The target is a DUF1707 domain-containing protein from Synechococcaceae cyanobacterium SM2_3_1, possibly a single domain of the full protein. The site considered here spans helical surfaces, nearby loops and the C-terminal tail.

Target sequence: MDIASVRAIVDRALADGKLTAAEHDEIEAAILADGVVTVEEMELLESIAEQVRQGQIELIGPDGRPV

The binder is an antibody Fv, starting from these sequences: VH: QVQLQESGPGLVAPSQSLSITCTVSGFSRTSSSVNWVRQPPGKGLEWLGMIWNPVRMYYNSALKSRLSISKDNSKSQVFLKMNSLHTDDTARYYCARTYFFIIKYWGQGTTLTVSS VL: DIVLTQSPASLSASVGETVTITCRASGNMRSYMAWYQQKQGKSPQLLVYYAYYRGDGVPSRFSGSGSGTQYSLKINSLQPEDFGSYYCQHHLNFPLTFGGGTKLEIK

Co-folded model of the target and the binder:
Amino acid sequence: MDIASVRAIVDRALADGKLTAAEHDEIEAAILADGVVTVEEMELLESIAEQVRQGQIELIGPDGRPV
Amino acid sequence: QVQLQESGPGLVAPSQSLSITCTVSGFSRTSSSVNWVRQPPGKGLEWLGMIWNPVRMYYNSALKSRLSISKDNSKSQVFLKMNSLHTDDTARYYCARTYFFIIKYWGQGTTLTVSS
Amino acid sequence: DIVLTQSPASLSASVGETVTITCRASGNMRSYMAWYQQKQGKSPQLLVYYAYYRGDGVPSRFSGSGSGTQYSLKINSLQPEDFGSYYCQHHLNFPLTFGGGTKLEIK
Repeated sequence: MDIASVRAIVDRALADGKLTAAEHDEIEAAILADGVVTVEEMELLESIAEQVRQGQIELIGPDGRPV
Repeated sequence: QVQLQESGPGLVAPSQSLSITCTVSGFSRTSSSVNWVRQPPGKGLEWLGMIWNPVRMYYNSALKSRLSISKDNSKSQVFLKMNSLHTDDTARYYCARTYFFIIKYWGQGTTLTVSS
Repeated sequence: DIVLTQSPASLSASVGETVTITCRASGNMRSYMAWYQQKQGKSPQLLVYYAYYRGDGVPSRFSGSGSGTQYSLKINSLQPEDFGSYYCQHHLNFPLTFGGGTKLEIK
């Protein structure tokens, strides 16, 4: 899965303001698909972290509750 | 519920090698990153390393020459290996699972004593 | 590597008091700071992440603050179950590091 596909997952999560454990698993699976984590993929993950820090995205744990 | 369980040898002689296994179970279906953290008796927490995927690992800078972290996804297991043990490596060893780059879920830990 | 310096190393307080624990970082953490509570004989538990957000189930008497190199954990109206050790930990970059810890004891 390429970086554009990861961005689409992020855009979907941003639309409802929540990043669920399932979405996290999808992002991780996409990044790990070829066994290599690129600089671009790390930068995307850092951007997600920044959106959480700024309050744009709420993290939802595997039990459906906030982290 | 996410659960992690560490298992290890308990007692090891100096200069030998350590192998500790972390077994992961619960809600998650996938290979979220796993961290190793240790705590010597009466002392603070020390991060040892993290495995992100089969080919991406990060290690404590001071210990990296002695450490190796690997995983077996078919058994939901992560392994910590440490060579050239000394008595200062006596500690409780935890594995812990990260969600969204946050270390959230911890095992109960397993004690390693390095003693002759 | 980022060095996290916690203060105080130990603290005695009574139930009902308000205490503040601090964590100074050797570089700008951009609020990528977490706090953990560890009760005697137990595994650490997440209290705060990204400096400000409480983990699920964490009572509102716990609050995190700070930015840059200076971070704090405040505990309002201490309860008996709050006594134990507290650690800051940054999650900005690798390697991750913990502060030296703060032991909070009942007076």

All structures and binding effects here come from computer modelling, not measurement. Binder residues carry H: or L: for the heavy or light chain and are numbered sequentially along each chain, not by an antibody scheme. Residues without a prefix belong to the target. Each mutant is built from, and compared with, the current lead, the best design so far.

## Mutant 1

H:Y58->F removes a hydroxyl from CDR-H2. The starting design has no reliable modelled placement on the target, so the tyrosine has no assignable partners. How does the mutant compare in predicted binding?

It is predicted to bind worse, and the starting design stays. The mutant's placement is also uncertain, so contacts cannot explain the difference.

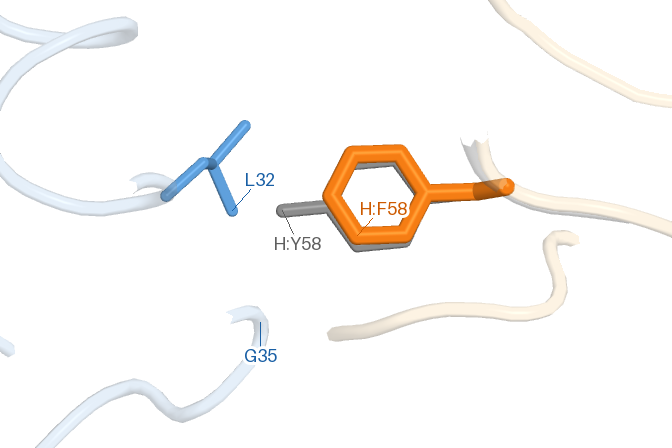
H:Y58->F near L32 and G35, with the old binder laid onto the new pose, the old side chain gray, the new one orange and target residues blue. Only one of the repeated predictions is pictured each time, with dashes for its possible hydrogen bonds; the text counts only contacts that most of the models share.

## Mutant 2

L:Y53->V puts a small, branched side chain in CDR-L2, where the tyrosine's contacts are likewise unknown. Would you expect it to loosen the binder's hold?

No, the predicted hold tightens, and this becomes the current lead. The complex now takes on a well-defined arrangement, with the valine against V52 and R53. A compact hydrophobic group may let the loop approach this helix more closely.

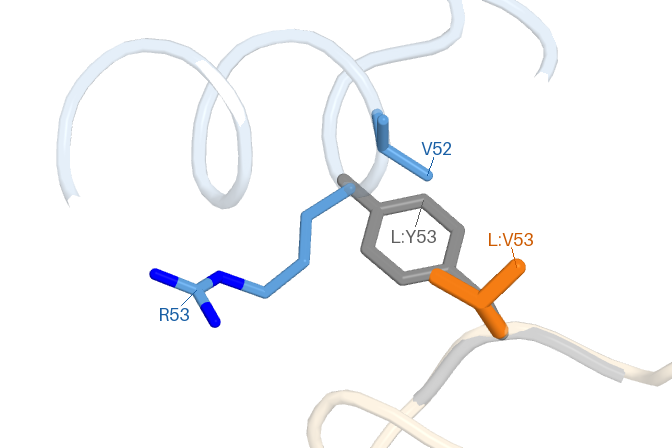
L:Y53->V beside V52 and R53, with the old binder laid onto the new pose.

## Mutant 3

L:Y50->W enlarges a CDR-L2 ring that rests on A49, V52 and R53. Which should bind more strongly, mutant or current lead?

The current lead is predicted to be stronger, so tyrosine stays. With tryptophan, the binder can no longer be placed reliably. The larger indole probably fits this helical surface poorly.

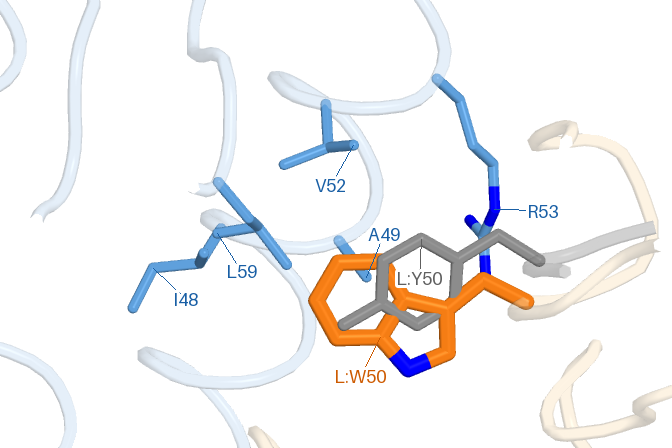
L:Y50->W with I48, A49, V52, R53 and L59.

## Mutant 4

L:D56->E lengthens an acidic CDR-L2 residue that touches P66 and forms a backbone-to-backbone hydrogen bond with V67. Does it hurt predicted binding?

No, predicted binding is essentially unchanged, and the replacement is not adopted. Glutamate keeps those contacts and reaches R65, forming a salt bridge. Elsewhere, L:Y32 gains a hydrogen bond to the E46 backbone, while H:R97 loses its salt bridge with D25. These changes may offset one another.

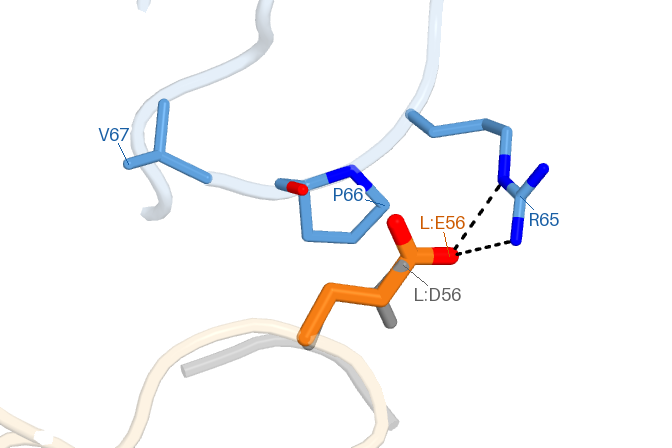
L:D56->E with R65, P66 and V67.

## Mutant 5

H:F100->Y adds a hydroxyl to a CDR-H3 ring nestled among L19, H24, I27, L45 and I48, at a position that also hydrogen-bonds to H24 through the backbone. What happens to predicted binding strength?

It falls sharply, and phenylalanine stays. The model no longer settles on a convincing complex. The pocket is largely hydrophobic, so the hydroxyl may be crowded or buried without a partner.

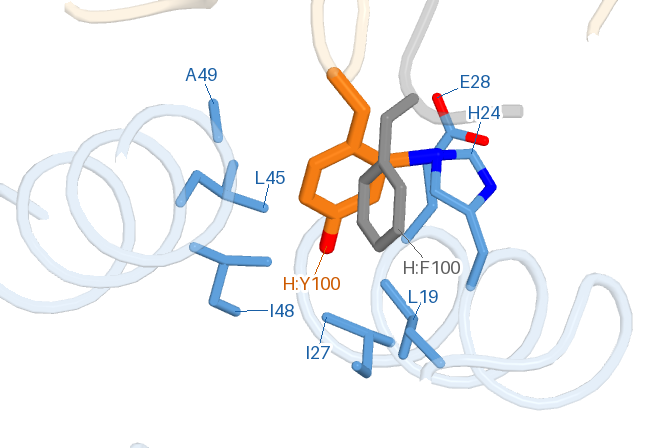
H:F100->Y with L19, H24, I27, E28, L45, I48 and A49.

## Mutant 6

L:D56->Y puts an aromatic ring in place of the aspartate that touches P66 and pairs with the V67 backbone. How does this mutant compare with the current lead?

It is predicted to bind better and takes over as lead. Tyrosine keeps both interactions. H:W52 gains a hydrogen bond to E28, while D25 loses its contact with H:S31 and its salt bridge with H:R97. Aromatic rings often stack well on proline, which may explain the gain, although the local partners are unchanged.

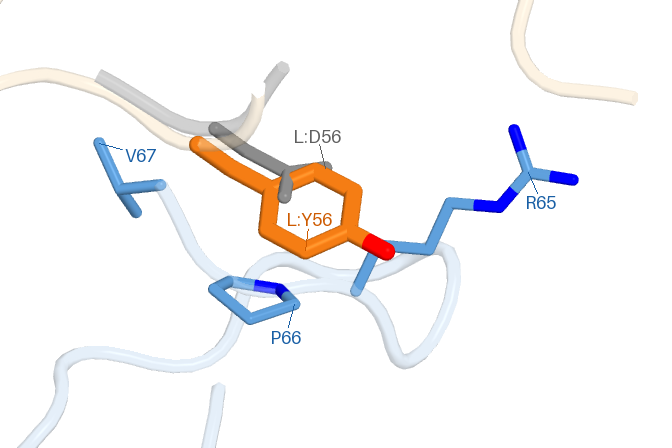
L:D56->Y with R65, P66 and V67.

## Mutant 7

H:Y99->R introduces a positive charge where a CDR-H3 tyrosine lies against H24 and P62. Would you expect the hold to loosen?

Yes, the predicted hold loosens greatly, and the lead is unchanged. The binder's position becomes uncertain. A flexible, charged side chain probably cannot replace the flat surface that tyrosine offers these residues.

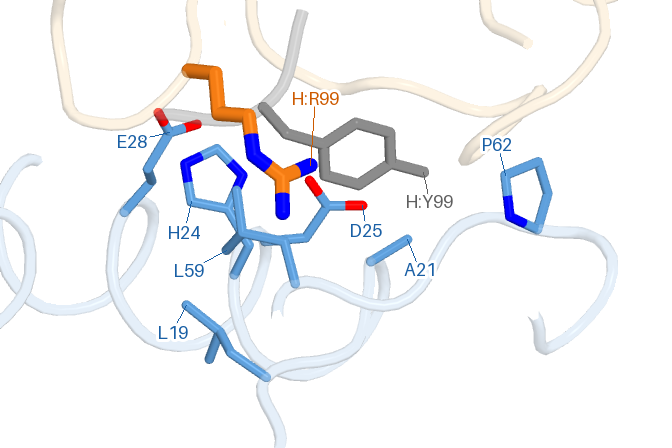
H:Y99->R with L19, A21, H24, D25, E28, L59 and P62.

## Mutant 8

L:S31->R replaces a small CDR-L1 residue that has a backbone hydrogen bond with R53. Which ranks higher in predicted binding, mutant or current lead?

The current lead is predicted to be far stronger and is kept. The mutant yields no dependable bound structure. Arginine may be too bulky for this close approach, and it could also repel R53.

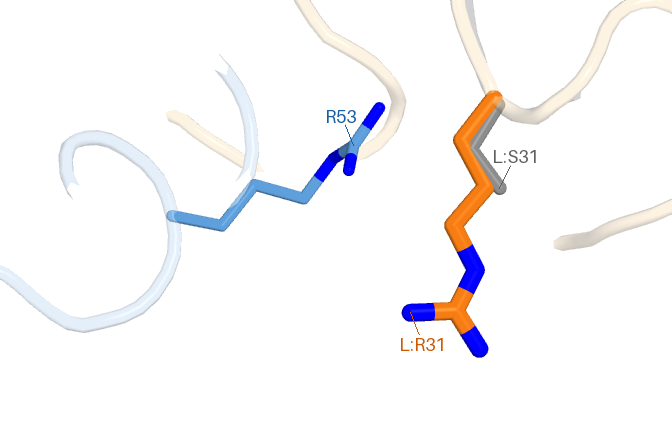
L:S31->R near R53, with the mutant laid onto the earlier design's pose.

## Mutant 9

H:F27->Y adds a hydroxyl to a CDR-H1 ring that touches P62. Does this harm the modelled binding?

No, it stays about the same, and the lead keeps phenylalanine. Tyrosine meets P62 too. The ring probably supplies the contact, with the hydroxyl making little difference.

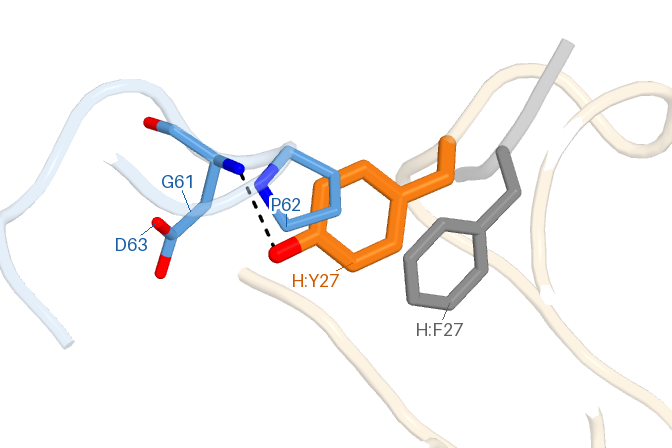
H:F27->Y with G61, P62 and D63.

## Mutant 10

H:F100->N substitutes a small amide for the ring that, in the current lead, contacts L19, H24, I27, L45 and L59 and has a backbone hydrogen bond with H24. What is the effect on predicted binding strength?

It drops steeply, so the replacement is discarded. No trustworthy placement remains. Asparagine would leave the pocket underfilled and bring polar atoms into it. Together with the tyrosine mutant, this suggests a preference for a sizeable, wholly nonpolar side chain.

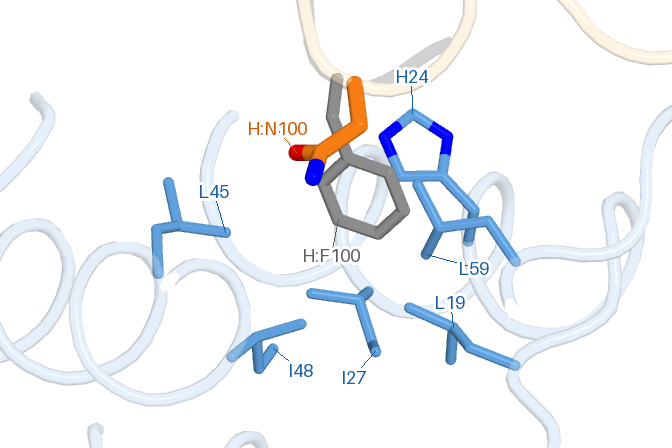
H:F100->N with L19, H24, I27, L45, I48 and L59.

## Mutant 11

L:Y50->H shrinks the ring lying across A49, V52 and R53, at a position that now also has a backbone hydrogen bond with R53. How does the mutant compare?

It is predicted to bind much worse, and the lead stands. Its docking is again unresolved. Histidine is smaller and more polar than tyrosine, and the larger tryptophan also lost ground, so this patch seems selective for size and shape.

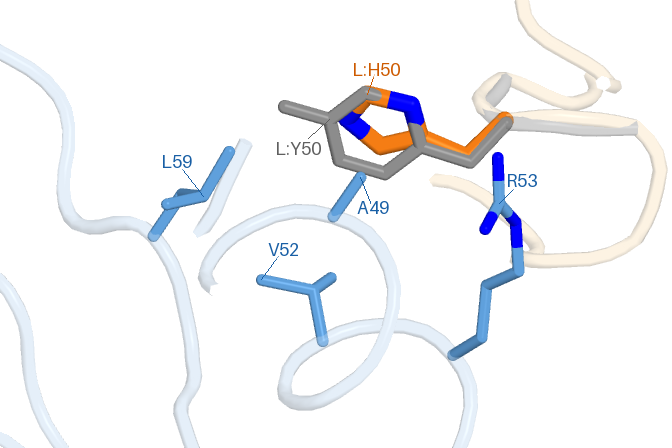
L:Y50->H with A49, V52, R53 and L59, the mutant laid onto the earlier design's pose.

## Mutant 12

L:S31->G removes the side chain from the residue with a backbone hydrogen bond to R53. Would you expect a looser hold?

No, the modelled hold is tighter, making this the current lead. The bond to R53 survives. H:S31 gains contact with D25 and H:Y99 with G61, while L:Y32 loses a hydrogen bond to E46. Given the arginine result, the likely lesson is that this position benefits from minimal bulk, perhaps helped by glycine's flexibility.

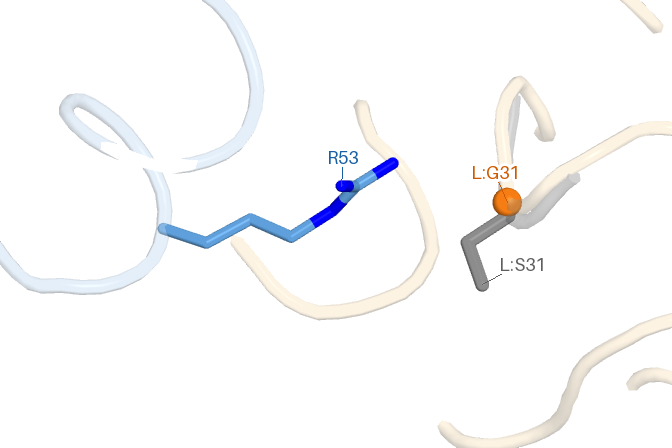
L:S31->G beside R53.

## Mutant 13

H:W52->L replaces a CDR-H2 tryptophan that hydrogen-bonds to E28 and covers E28, A29 and L32. Which is predicted to bind more strongly, mutant or current lead?

The mutant appears stronger in the model and becomes the lead. Leucine covers the same residues but cannot make the hydrogen bond. H:S33 now bonds to E28 instead, and L:F94 reaches L32, although H:S31 loses touch with D25. The smaller side chain may let its neighbours close in on the helix.

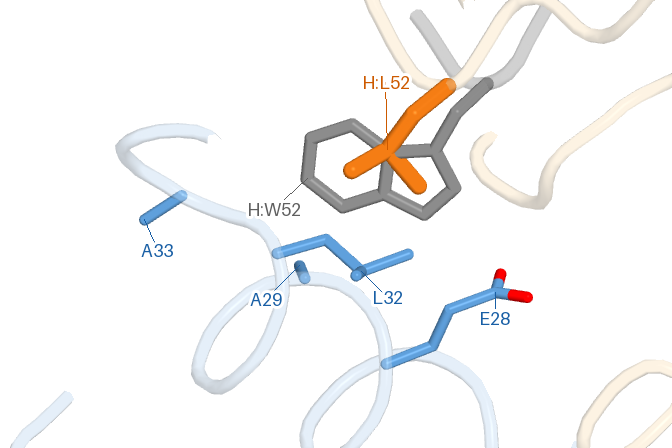
H:W52->L with E28, A29, L32 and A33.

## Mutant 14

H:Y58->F returns on the current lead, where the tyrosine only grazes L32 and G35. Does it hurt predicted binding here?

No, it improves predicted binding and is carried forward. Phenylalanine sits more fully against L32 and G35, perhaps because losing the hydroxyl suits this nonpolar patch. The same replacement ranked worse in the starting design, so its value seems to depend on the surrounding interface.

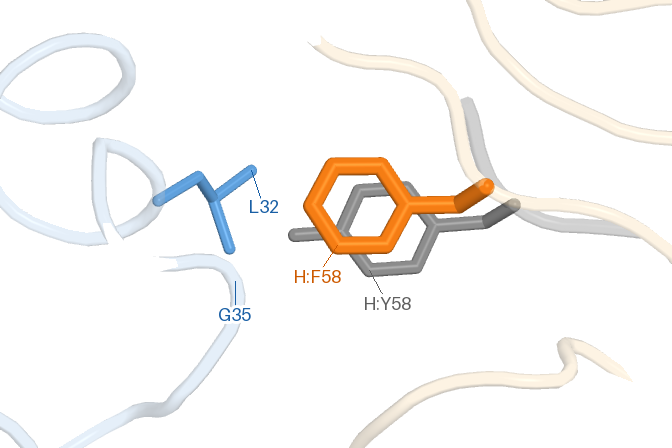
H:Y58->F with L32 and G35.

## Mutant 15

H:Y99->E puts an acid in place of the ring that now contacts A21, H24, G61, P62 and V67. What does it do to predicted binding strength?

Predicted strength decreases, and tyrosine stays. Glutamate hydrogen-bonds to H24 and still touches G61, P62 and V67, but not A21. H:R29 gains a salt bridge with D25, and H:F101 gains contact and a backbone hydrogen bond with E28. However, H:F100 loses its L19 contact and its backbone bond with H24, and L:Y32 loses a hydrogen bond to E46. Since both charges fare worse at H:99, the ring probably matters, perhaps partly by positioning H:F100.

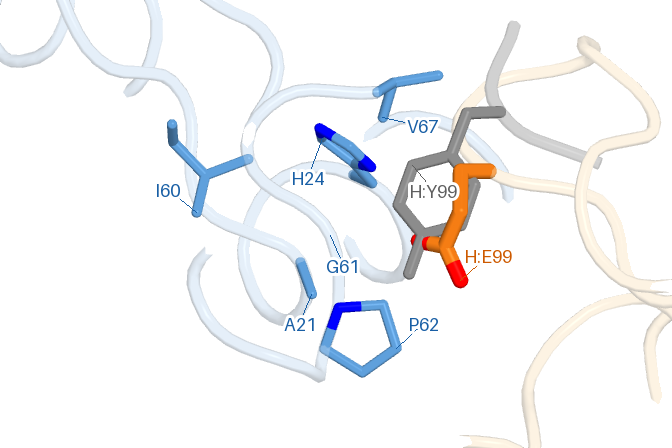
H:Y99->E with A21, H24, I60, G61, P62 and V67.

## Mutant 16

L:L92->Y enlarges a CDR-L3 residue that has no consistent partner on the target. How does the mutant compare with the current lead?

It is predicted to bind comparably and is not adopted. Tyrosine reaches M42, and L:Y32 gains a hydrogen bond to the E46 backbone. These additions may be too peripheral to matter much.

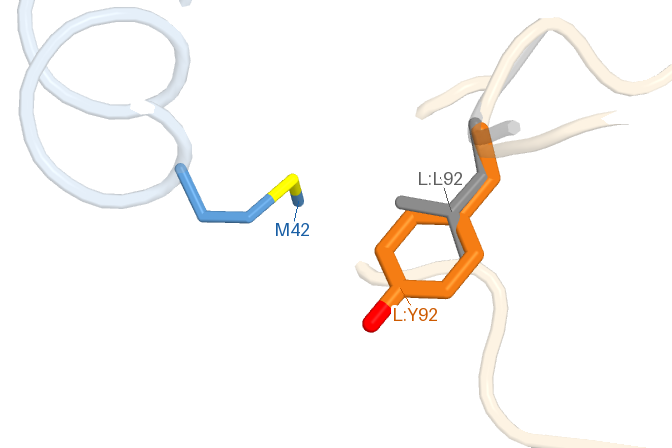
L:L92->Y beside M42.

## Mutant 17

L:Y56->L exchanges the ring for an aliphatic side chain at a position that now touches R65 and P66 and pairs with the V67 backbone. Would you expect the hold to loosen?

Yes, it is predicted to loosen greatly, and tyrosine stays. Leucine keeps the same local contacts. Elsewhere, H:F27 gains contact with D63 and H:R97 with P62, and the L:Y32 hydrogen bond shifts to the E46 backbone. H:R56 loses contact with G35, and H:K104 loses its hydrogen bond to the V67 backbone. These shifts do not clearly explain so large a drop, but tyrosine's advantage over both acids and leucine suggests that its ring, more than hydrophobicity alone, suits the tail.

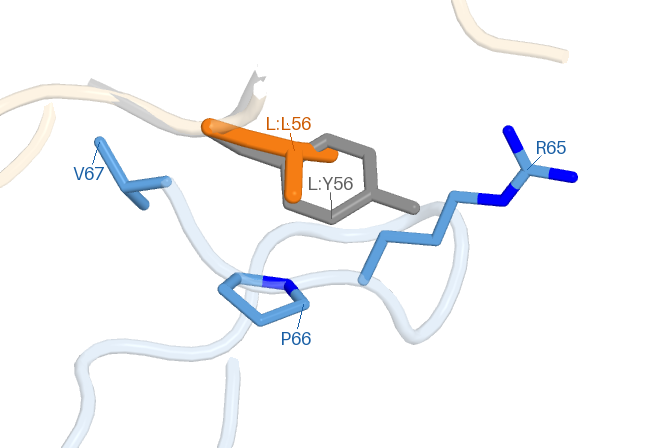
L:Y56->L with R65, P66 and V67.

## The resulting design

The best design overall is mutant 14, carrying H:W52->L/H:Y58->F/L:S31->G/L:Y53->V/L:D56->Y. It is predicted to bind far better than the starting design, and its interface is modelled with confidence.

Final sequences: VH: QVQLQESGPGLVAPSQSLSITCTVSGFSRTSSSVNWVRQPPGKGLEWLGMILNPVRMFYNSALKSRLSISKDNSKSQVFLKMNSLHTDDTARYYCARTYFFIIKYWGQGTTLTVSS VL: DIVLTQSPASLSASVGETVTITCRASGNMRGYMAWYQQKQGKSPQLLVYYAYVRGYGVPSRFSGSGSGTQYSLKINSLQPEDFGSYYCQHHLNFPLTFGGGTKLEIK

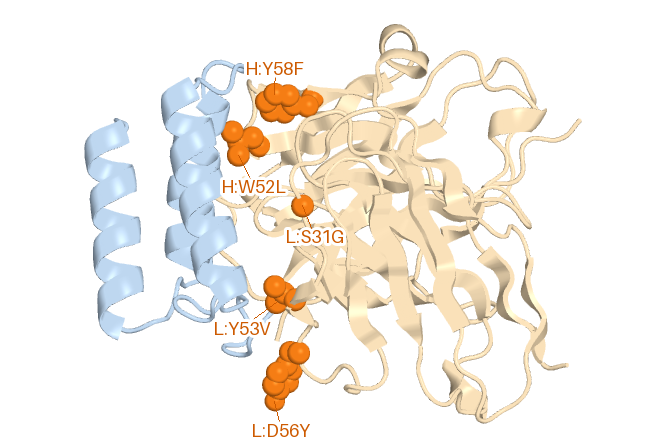
The whole final complex, with the target pale blue, the binder pale orange and side chains that differ from the start as orange spheres.

## What this target wants

The predictions favor a CDR-H3 anchor, with phenylalanine at H:100 in the pocket lined by L19, H24, I27, L45, I48 and L59. Beside it, tyrosine at H:99 links A21 and H24 to the tail.

On the helix bearing A49, V52 and R53, they favor tyrosine at L:50, compact valine at L:53 and glycine at L:31. Around L32, they favor nonpolar side chains: leucine at H:52 and, with the rest of the interface in place, phenylalanine at H:58. At the tail, tyrosine is preferred at L:56, against R65 and P66.

Polar links complete the modelled interface, including H:R97 with D25, H:S33 with E28, and L:R30 and L:Y32 with E46, though none is tested by direct replacement.

The predictions argue against polar groups at H:100, charges at H:99, a larger or smaller ring at L:50, a bulky positive residue at L:31 and leucine at L:56. An extra salt bridge or peripheral contact does not by itself ensure better predicted binding.